Sequence edits to a minibinder for thiamine biosynthesis lipoprotein

Target, thiamine biosynthesis lipoprotein: MAFPRFPGTTRVGRVLGLPLVVEARTALPARELGPLLNDAFRWLRRMEDAPDARLGEVLERLSRGLSTAGVVDHRVDAGNAVRVRGSARPGERWRIGVRDPRTGAVRKMLFAHDLAVATAGGLSSVESVTVVGPDLAAAEAHAGEIAAMPLLPARRYAARLGAEGPYQVLLVDAERRAVSTPGLARYAPTAWARRMAG
Starting binder: DDDDDDELWIYHGMISSEKLDKFQRDMAVLQNMLQKVQAKLRALGDDDEDSEEYRALKALAKILKAMIKKLTDAFLKEAKDDADDDDDDD

The two are predicted to dock like this:
């Protein structure tokens, strides 16, 4: 068994018809963790019954519920919507792969202790857009808005969003050229930043 | 119908990082396809619901949703099988 030094668990299920992977890193014993996770999933199912349930809102609430219940280090991943909180291991940020929509391969790796990551596919000139920030519902809404725009308006929206607030954007056009807002670099450290940590 | 939700919450099994990555790769492609179809449906609006294009897009969305379900079910079965092997039952 090749688990990290702090015990963790991975649960796999379904949310709104999509696969859901929840990774928890916790020192709680199984007898306490199991009921906590069961309660969280029961609560999640109630959210799925709500009219107009949105994936980002459901997963943001799941993540908040996990933290409130004491599972403060977790990764909640439903593909195009990912929420991480805390640490993957002591002192270590979670890794979130932003995937190429045509091949599924990781295009860019993001590192964070607390981040929401939402990806949407575009109509014609925007191949995909990934929005990252403090709230998954908001990130998802921004990603959906940008994905519905022609390329030039999409780039303008992304630039404004990146400059004005805590959200950052990776936009890939139909020719597979990627443009990111400058603040995205915070989550994708350069070789210089790695040398300082080393 | 409604029994699917109860069957899909499988406790932790060890899933290889390669299996998880492959699943996430395949799912990302399918989800992107579905999102594009849904965006085209929204662009057509309610006025075009009887059109041939609208019906074709609705059919395609249904197929993509079925493929996503099939992929999800296969992944959950794999996770369940790995957990059963760890317990050494049967």
């Amino acid at each position: 068994m090749a688990f990290p030094r702090f015990p963790g668990t991975t649960r796999v299920g379904r949310v709104l018809g999509l696969p859901l992977v929840v990774e928890a890193r916790t020192a709680l014993p199984a007898r306490e963790l199991g009921p906590l996770l069961n309660d969280a999933f029961r609560w999640l199912r109630r959210m799925e019954d709500a009219p107009d349930a949105r994936l980002g809102e459901v997963l943001e609430r799941l993540s908040r519920g996990l933290s409130t219940a004491g599972v403060v280090d977790h990764r909640v991943d439903a593909g195009n919507a990912v929420r991480v909180r805390g640490s993957a291991r002591p002192g270590e940020r979670w890794r979130i792969g932003v995937r190429d929509p045509r091949t599924g391969a990781v295009r860019k790796m993001l590192f964070a202790h607390d981040l929401a990551v939402a990806t949407a596919g575009g109509l014609s000139s925007v191949e995909s857009v990934t929005v990252v920030g403090p709230d998954l519902a908001a990130a998802e809404a921004h990603a959906g808005e940008i994905a519905a725009m022609p390329l030039l308006p999409a780039r303008r929206y992304a630039a404004r969003l990146g400059a004005e607030g805590p959200y950052q954007v990776l936009l890939v056009d139909a020719e597979r050229r990627a443009v990111s807002t400058p603040g995205l670099a915070r989550y994708a450290p350069t070789a210089w930043a790695r040398r300082m940590a080393g | 119908d409604d029994d699917d939700d109860d069957e899909l919450w499988i406790y932790h099994g060890m899933i290889s990082s390669e299996k998880l990555d492959k699943f996430q790769r395949d799912m990302a492609v399918l989800q992107n396809m579905l999102q594009k179809v849904q965006a085209k449906l929204r662009a057509l609006g309610d006025d075009d619901e009887d059109s041939e294009e609208y019906r074709a897009l609705k059919a395609l969305a249904k197929i993509l949703k079925a493929m996503i379900k099939k992929l999800t079910d296969a992944f959950l079965k794999e996770a369940k099988d790995d957990a059963d092997d760890d317990d050494d039952d049967d």
Every structure and outcome below is computed: a model predicts the complex, and the effect of each edit is inferred from that prediction, not from an experiment.

1. Q: What happens with W9Y + Q31L + L76R? In the starting binder, W9 in the N-terminal loop rests against the target's F41, Q31 in the first helix lies on L18, and L76 in the second helix covers V12 and G13.
A: Predicted binding is about the same, so the start remains the current lead. Y9 finds no steady partner, and L31 only grazes L18, A78, G79 and N80. R76 hydrogen-bonds to the backbone of V12 but sits near the target's R14. Binder K36 also loses its salt bridge with E127. Repulsion between R76 and R14 may offset the new hydrogen bond.

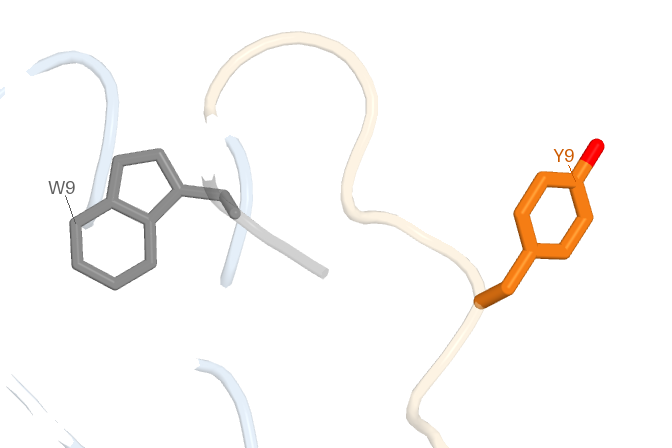
Close-up of W9Y, with the old side chain gray and the new one orange, the old binder laid onto the new pose and no target residue near enough to draw. These views use one predicted model apiece and draw its polar contacts as dashes; a bond that most other predictions lack is treated as absent in the text.

2. Q: How does the current lead respond to I68T + L76P, both in the second helix? I68 lies lightly against the target's G17 and L18, while L76 covers V12 and G13.
A: There is no real change in predicted binding, and neither edit is kept. The whole pose shifts. T68 now meets P19, and P76 touches nothing steadily. In the loop, D5 gains a salt bridge with R42, L8 settles on R42 and W9 on V22, while K36 again loses E127. Proline fits poorly inside a helix, which may contribute to the shift.

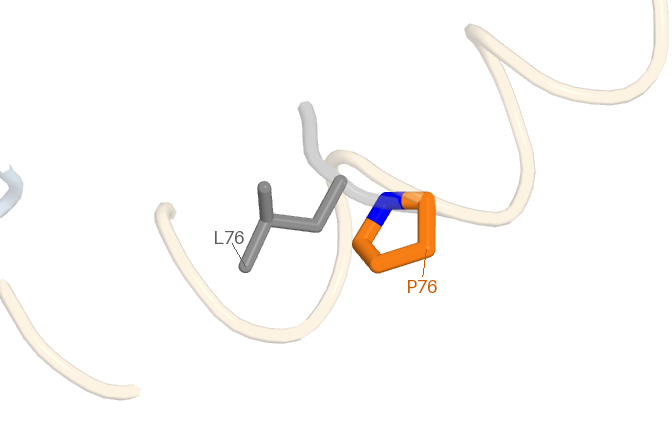
Close-up of L76P, the old binder laid onto the new pose, with no target residue near enough to draw.

3. Q: Two loop positions change in L8A + H12F. L8 has only light contact with the target's V12 and G13, and H12 pairs backbone to backbone with T10. Does the variant gain or lose?
A: Neither, by this prediction: binding is about level and the lead stands. A8 has no steady contact, and F12 merely brushes T9 and T10, without the backbone pairing. Phenylalanine offers a large aromatic surface, but little of it seems to be used here. The contacts don't show why losing the pairing costs so little.

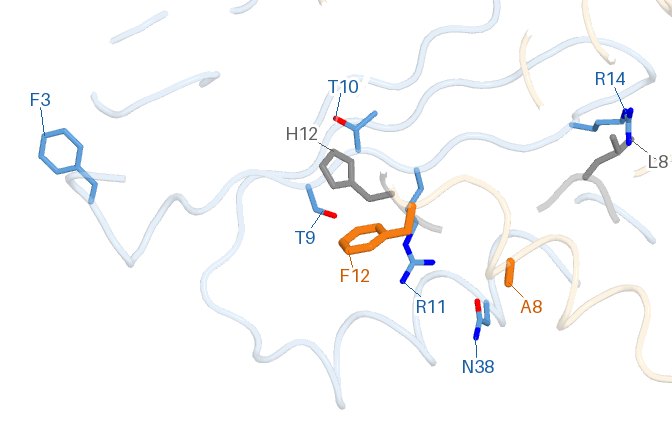
Close-up of L8A and H12F, with the target's F3, T9, T10, R11, R14 and N38.

4. Q: Next comes Q35K + K69D. Q35, in the first helix, rests on the target's A120 and hydrogen-bonds to the backbone of G121; K69, in the second, touches nothing steadily. What follows?
A: Predicted binding is weaker, so both edits are dropped. K35 has only slight contact with N80 and T119. D69 forms a salt bridge with R14, and its backbone hydrogen-bonds to R14 as well. Y11 gains a backbone pairing with V12 and H12 a contact with R11, but L76 leaves G13. An acid beside R14 makes sense by charge, so the lost contacts at 35 are the likelier cost, though the two edits are not separated.

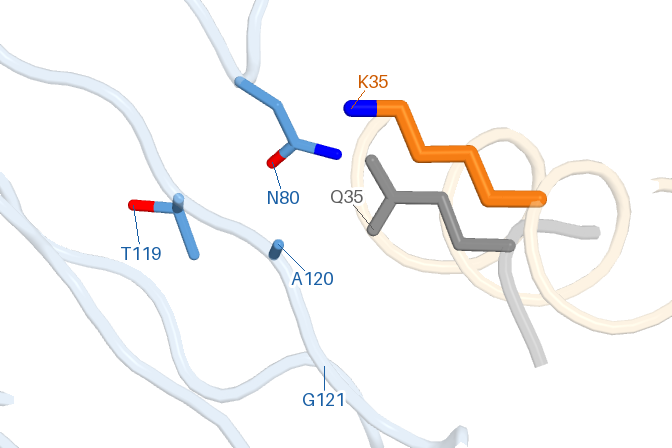
Close-up of Q35K, with the target's N80, T119, A120 and G121.

5. Q: What does D5E + V29A + A39K do? D5, in the loop, has no steady contact. In the first helix, V29 lies against the target's T103 and A39 against L123.
A: The variant is predicted to bind more weakly, and the lead is unchanged. E5 is as idle as D5. A29 only skims P101, R102, T103 and G104, whereas K39 keeps L123 and adds a hydrogen bond to the backbone of G121. K36 loses E127 and L76 loses G13. Alanine is smaller than valine, so thinner packing at 29 may contribute, but three edits came together.

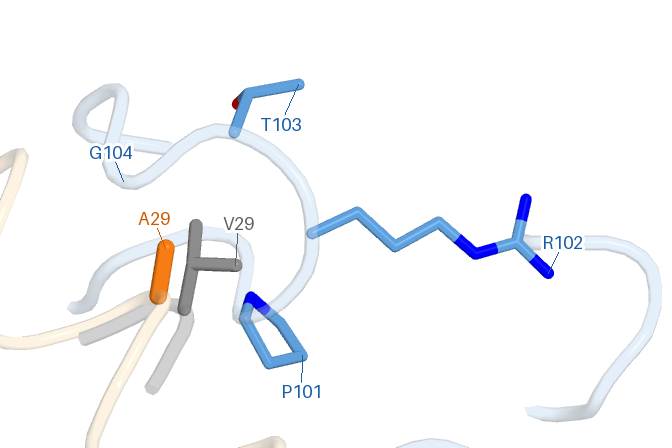
Close-up of V29A, with the target's P101, R102, T103 and G104.

6. Q: Suppose the loop takes W9N + Y11P. In the lead, W9 rests on the target's F41 and Y11 lightly meets T10 and R11. Is binding altered?
A: Hardly at all in the prediction, and the lead stays. N9 hydrogen-bonds to T9 and sits against R11, while P11 only skims G8 and T9. Around them, E7 moves onto F41, L8 pairs backbone to backbone with V12, and the backbone of I10 hydrogen-bonds to T9; L76 loses G13. Polar contacts appear to replace the aromatic one, with no clear net gain.

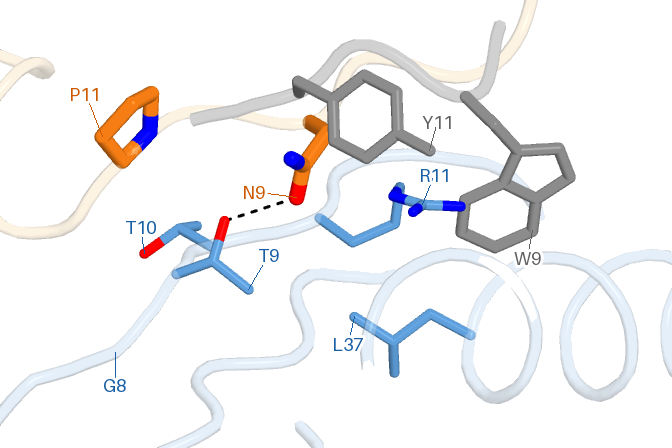
Close-up of W9N and Y11P, the old binder laid onto the new pose, with the target's G8, T9, T10, R11 and L37.

7. Q: And L20M + R25Y, both in the first helix? L20 has slight contact with the target's V21, and R25 lies over G104 and A105.
A: Predicted binding is weaker, and the lead is retained. Yet the local contacts look richer: M20 rests properly on V21, and Y25 covers T103, G104 and A105 while hydrogen-bonding to the backbone of T103. The only listed loss is L76's contact with G13. These contacts don't explain the result.

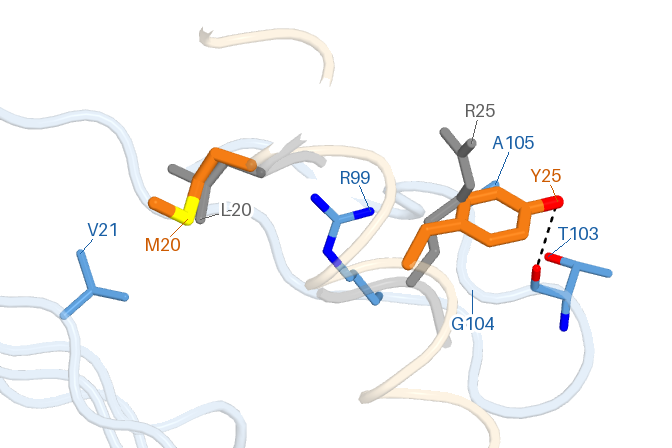
Close-up of L20M and R25Y, with the target's V21, R99, T103, G104 and A105.

8. Q: How does W9S + T72L compare with the current lead? W9 sits on the target's F41, and T72, in the second helix, on P19.
A: It comes out about even in predicted binding, so nothing is carried forward. S9 only brushes T10, while L72 covers both R14 and P19. E7 now reaches R11 and F41, and L8 pairs backbone to backbone with V12. Against that, Q24 loses its hydrogen bond to R99 and L76 its contact with G13. Leucine's larger nonpolar surface may help at P19, with the losses elsewhere balancing it.

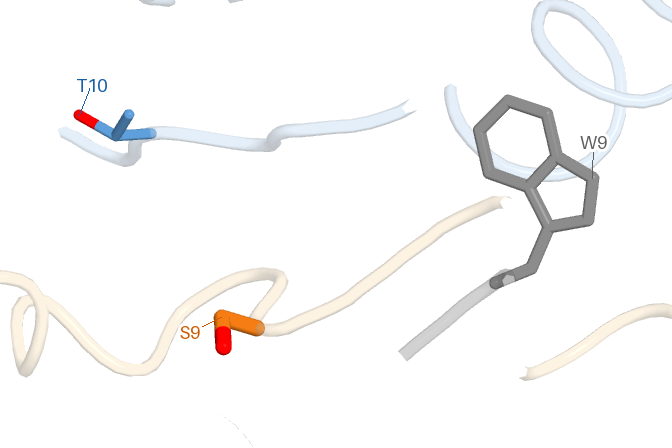
Close-up of W9S, the old binder laid onto the new pose, with the target's T10.

9. Q: Position 9 changes again in W9H + Q31M. W9 still rests on the target's F41 and Q31 on L18. What is the effect?
A: Predicted binding stays about where it was, as does the lead. H9 makes only faint contact with T10, R11 and V12, and M31 lies on L18 just as Q31 did. Methionine is nonpolar and suits L18, but it seems to add little beyond what glutamine already provides.

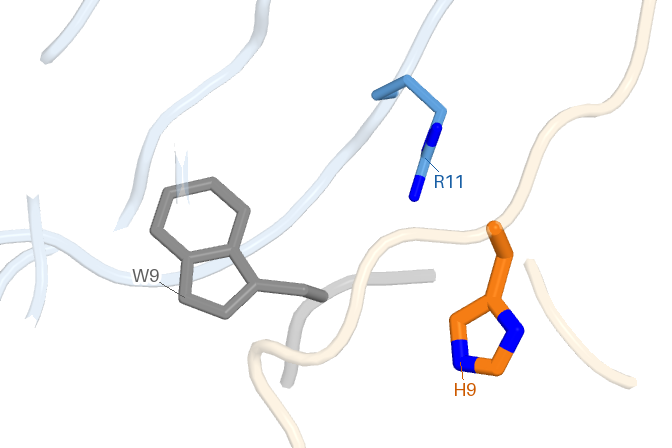
Close-up of W9H, the old binder laid onto the new pose, with the target's R11.

10. Q: Consider H12N + F23T. H12 pairs backbone to backbone with the target's T10, and F23, in the first helix, rests on P19. Which way does binding go?
A: Predicted binding is stronger, and this variant becomes the current lead, carrying N12 and T23. N12 hydrogen-bonds to R11 and sits against it, while T23 has no steady contact. A small polar side chain suits a charged arginine, so N12 may be the source of the gain, but the pair was never split.

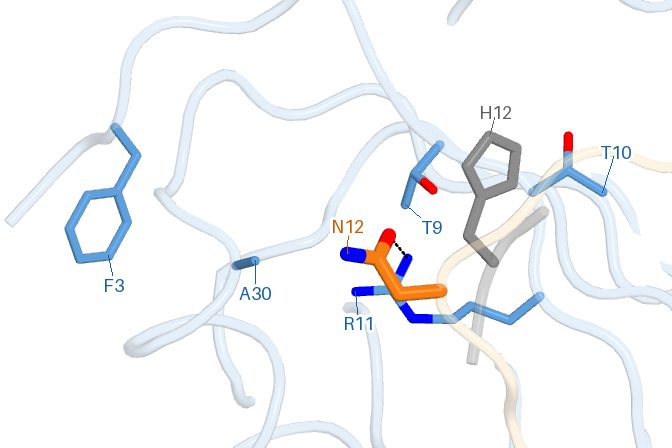
Close-up of H12N, with the target's F3, T9, T10, R11 and A30.

11. Q: On this new lead, what does Q35D + A39R bring to the first helix? Q35 hydrogen-bonds to the backbone of the target's G121, and A39 touches L123.
A: Stronger predicted binding again, so D35 and R39 join the current lead. D35 keeps the hydrogen bond to G121 and lies closer against that residue. R39 hydrogen-bonds to the backbones of G121 and G144 and covers G122, L123 and A147. Arginine is much longer than alanine and polar at its tip, which probably lets it reach more of this loop; the share due to each edit is unknown.

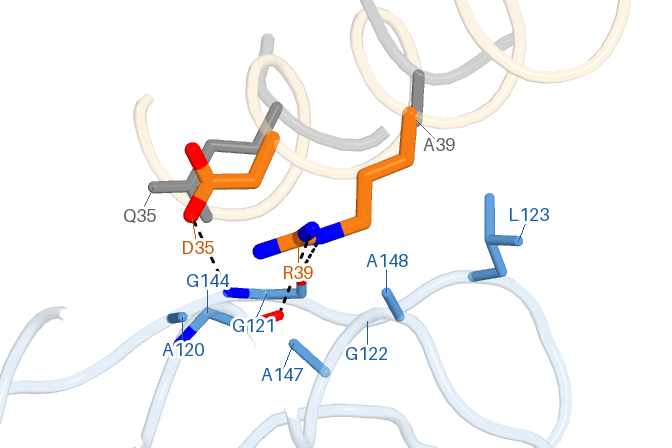
Close-up of Q35D and A39R, with the target's A120, G121, G122, L123, G144, A147 and A148.

12. Q: What follows from W9N + M14G + K36R? In the present lead, W9 only grazes the target's V12, M14 touches nothing steadily, and K36 forms a salt bridge with E127.
A: The variant is predicted to bind more strongly and becomes the current lead, with N9, G14 and R36. R36 rests on G121, G122 and E127 and hydrogen-bonds to the backbones of G122, S124, V126 and E127. N9 lightly touches V12 and G13; G14 has no contact. G13 of the binder now pairs with T10 and A43 meets L123, though F75 leaves V21. Arginine keeps lysine's positive charge and can form more hydrogen bonds, a plausible but unisolated reason.

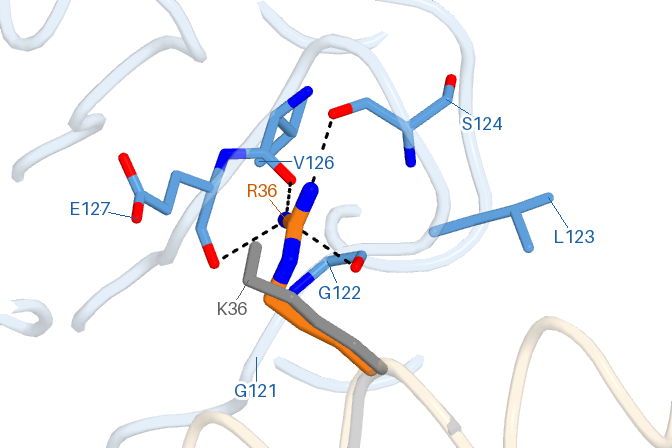
Close-up of K36R, with the target's G121, G122, L123, S124, V126 and E127.

13. Q: Now D3E + V29S + Q31S. D3 is free of the target, V29 rests on R102 and T103, and Q31 on L18 and N80. Does the lead hold?
A: It does: predicted binding is far weaker for this variant. E3 is still idle, S29 barely meets P101 and R102, and S31 has only faint contact with L18 and N80. F75 regains V21, but I10 loses L37, binder G13 loses its pairing with T10, and N32 its hydrogen bond to the backbone of E127. Both serines are smaller than what they replace, so lost packing is a reasonable inference.

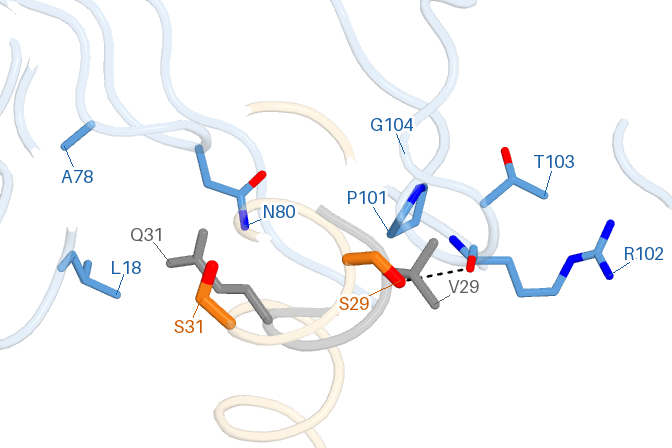
Close-up of V29S and Q31S, with the target's L18, A78, N80, P101, R102, T103 and G104.

14. Q: Can residues away from the interface matter? The variant D1S + A66G alters the start of the loop and a spot in the second helix, neither with steady target contact.
A: Predicted binding is about the same, and the lead is kept. S1 and G66 also touch nothing. Still, I10 loses L37, and Y11 and G13 lose their backbone pairings with the target's V12 and T10. Why those losses leave the prediction level is not clear from the contacts.

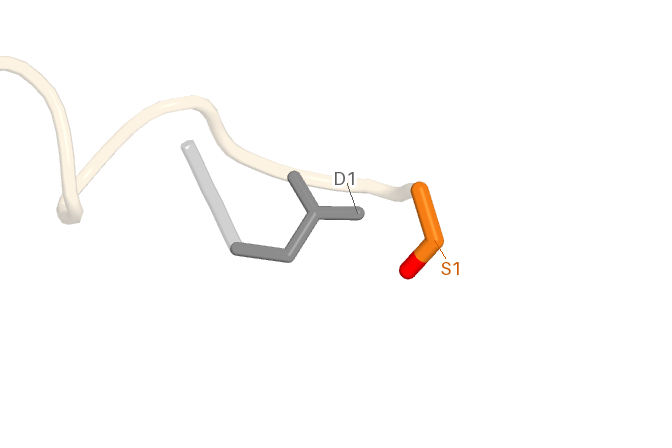
Close-up of D1S, the old binder laid onto the new pose, with no target residue near enough to draw.

15. Q: R25D + Q31T reverses a charge. R25 lies over the target's G104 and A105 with its like charge close to R99; Q31 covers L18 and N80. What does the variant do?
A: Predicted binding is far weaker, so the lead is unchanged. D25 does form a salt bridge with R99 and still touches G104, but D21 loses its own salt bridge with R99. T31 keeps only L18. L8 also leaves R42, and Y11 loses its backbone pairing with V12. One acid seems to replace another at R99, leaving little charge benefit to pay for the lost contacts.

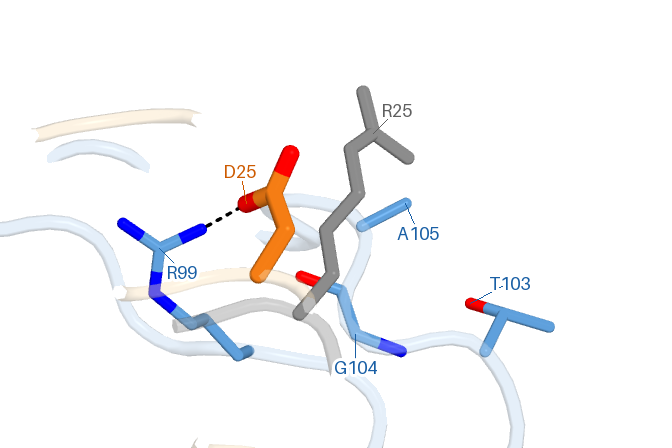
Close-up of R25D, with the target's R99, T103, G104 and A105.

16. Q: What of L8V + D46E, one edit in the N-terminal loop and one in the loop between the helices? L8 rests on the target's R42, and D46 has no steady contact.
A: The prediction puts binding about level with the lead, which stays. V8 has slight contact with R11 and V12, and E46 remains idle. I10 loses R11 and L37. Valine is nonpolar like leucine but smaller, and position 8 seems to tolerate the difference.

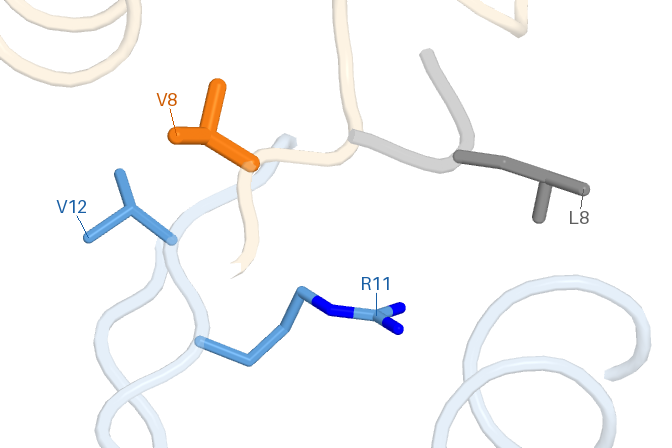
Close-up of L8V, the old binder laid onto the new pose, with the target's R11 and V12.

17. Q: Finally, how does D21E + Q31A + L76I fare? D21 holds a salt bridge with the target's R99, Q31 covers L18 and N80, and L76 rests on V12, G13 and R14.
A: Predicted binding is far weaker, and the lead is not replaced. E21 keeps the salt bridge. A31 only grazes L18 and N80, and I76 keeps G13 and R14 but not V12. F75 gains V21, while I10 loses L37 and Y11 loses both its pairing and its packing with V12. Alanine's short side chain may leave L18 and N80 poorly covered, but the edits are not separated.

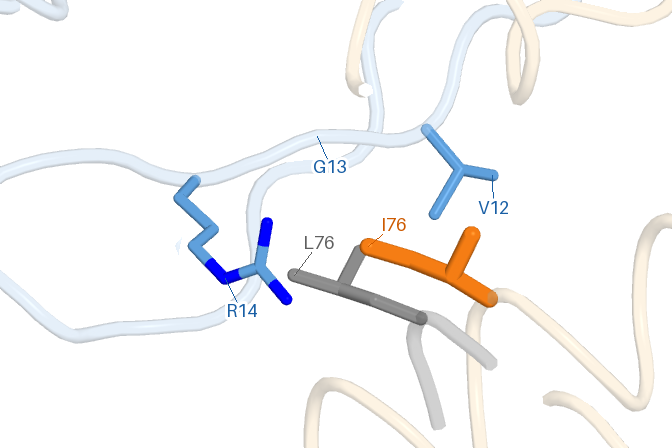
Close-up of L76I, with the target's V12, G13 and R14.

The best design overall is the variant from paragraph 12, which carries W9N, H12N, M14G, F23T, Q35D, K36R and A39R. Its predicted binding is far stronger than the start's, though whether it binds in reality is unknown.
Final binder: DDDDDDELNIYNGGISSEKLDKTQRDMAVLQNMLDRVQRKLRALGDDDEDSEEYRALKALAKILKAMIKKLTDAFLKEAKDDADDDDDDD

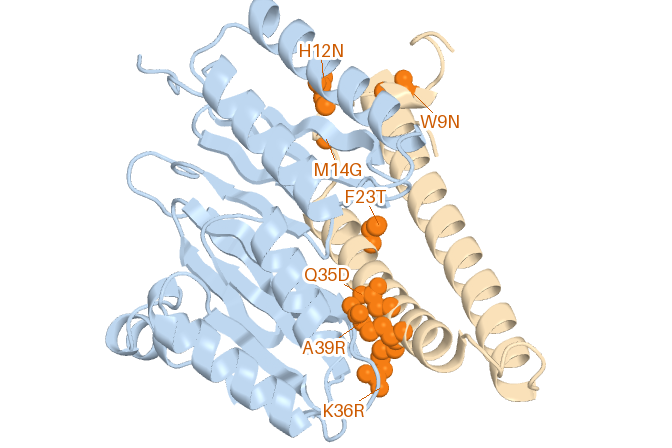
The whole final complex, target pale blue and binder pale orange, with the side chains that differ from the start as orange spheres.

What does this target want from a binder? The predictions favor a first helix that reaches the target's G121 to E127 stretch with polar side chains: arginine at 36 and 39, and aspartate at 35, where lysine came with weaker binding. Lysine at 39 also sat in a weaker variant, despite its hydrogen bond. Farther up that helix, they favor keeping Q31 over L18 and N80. Leucine and methionine there left binding level in the early lead, while serine, threonine and alanine each appeared in a far weaker variant, always with other edits. V29 is best left alone, since alanine and serine both came with losses, and so is R25, where tyrosine and aspartate did too. An acid at 21 suits the target's R99.

In the loop, asparagine at 12 fits beside R11, while positions 8 and 9 tolerate several side chains. In the second helix, L76 covers V12 and G13, but its replacements gave mixed results, so its importance stays open. The main things to avoid are trimming the side chains at 29 and 31, and trusting one new salt bridge or hydrogen bond to make up for contacts lost elsewhere.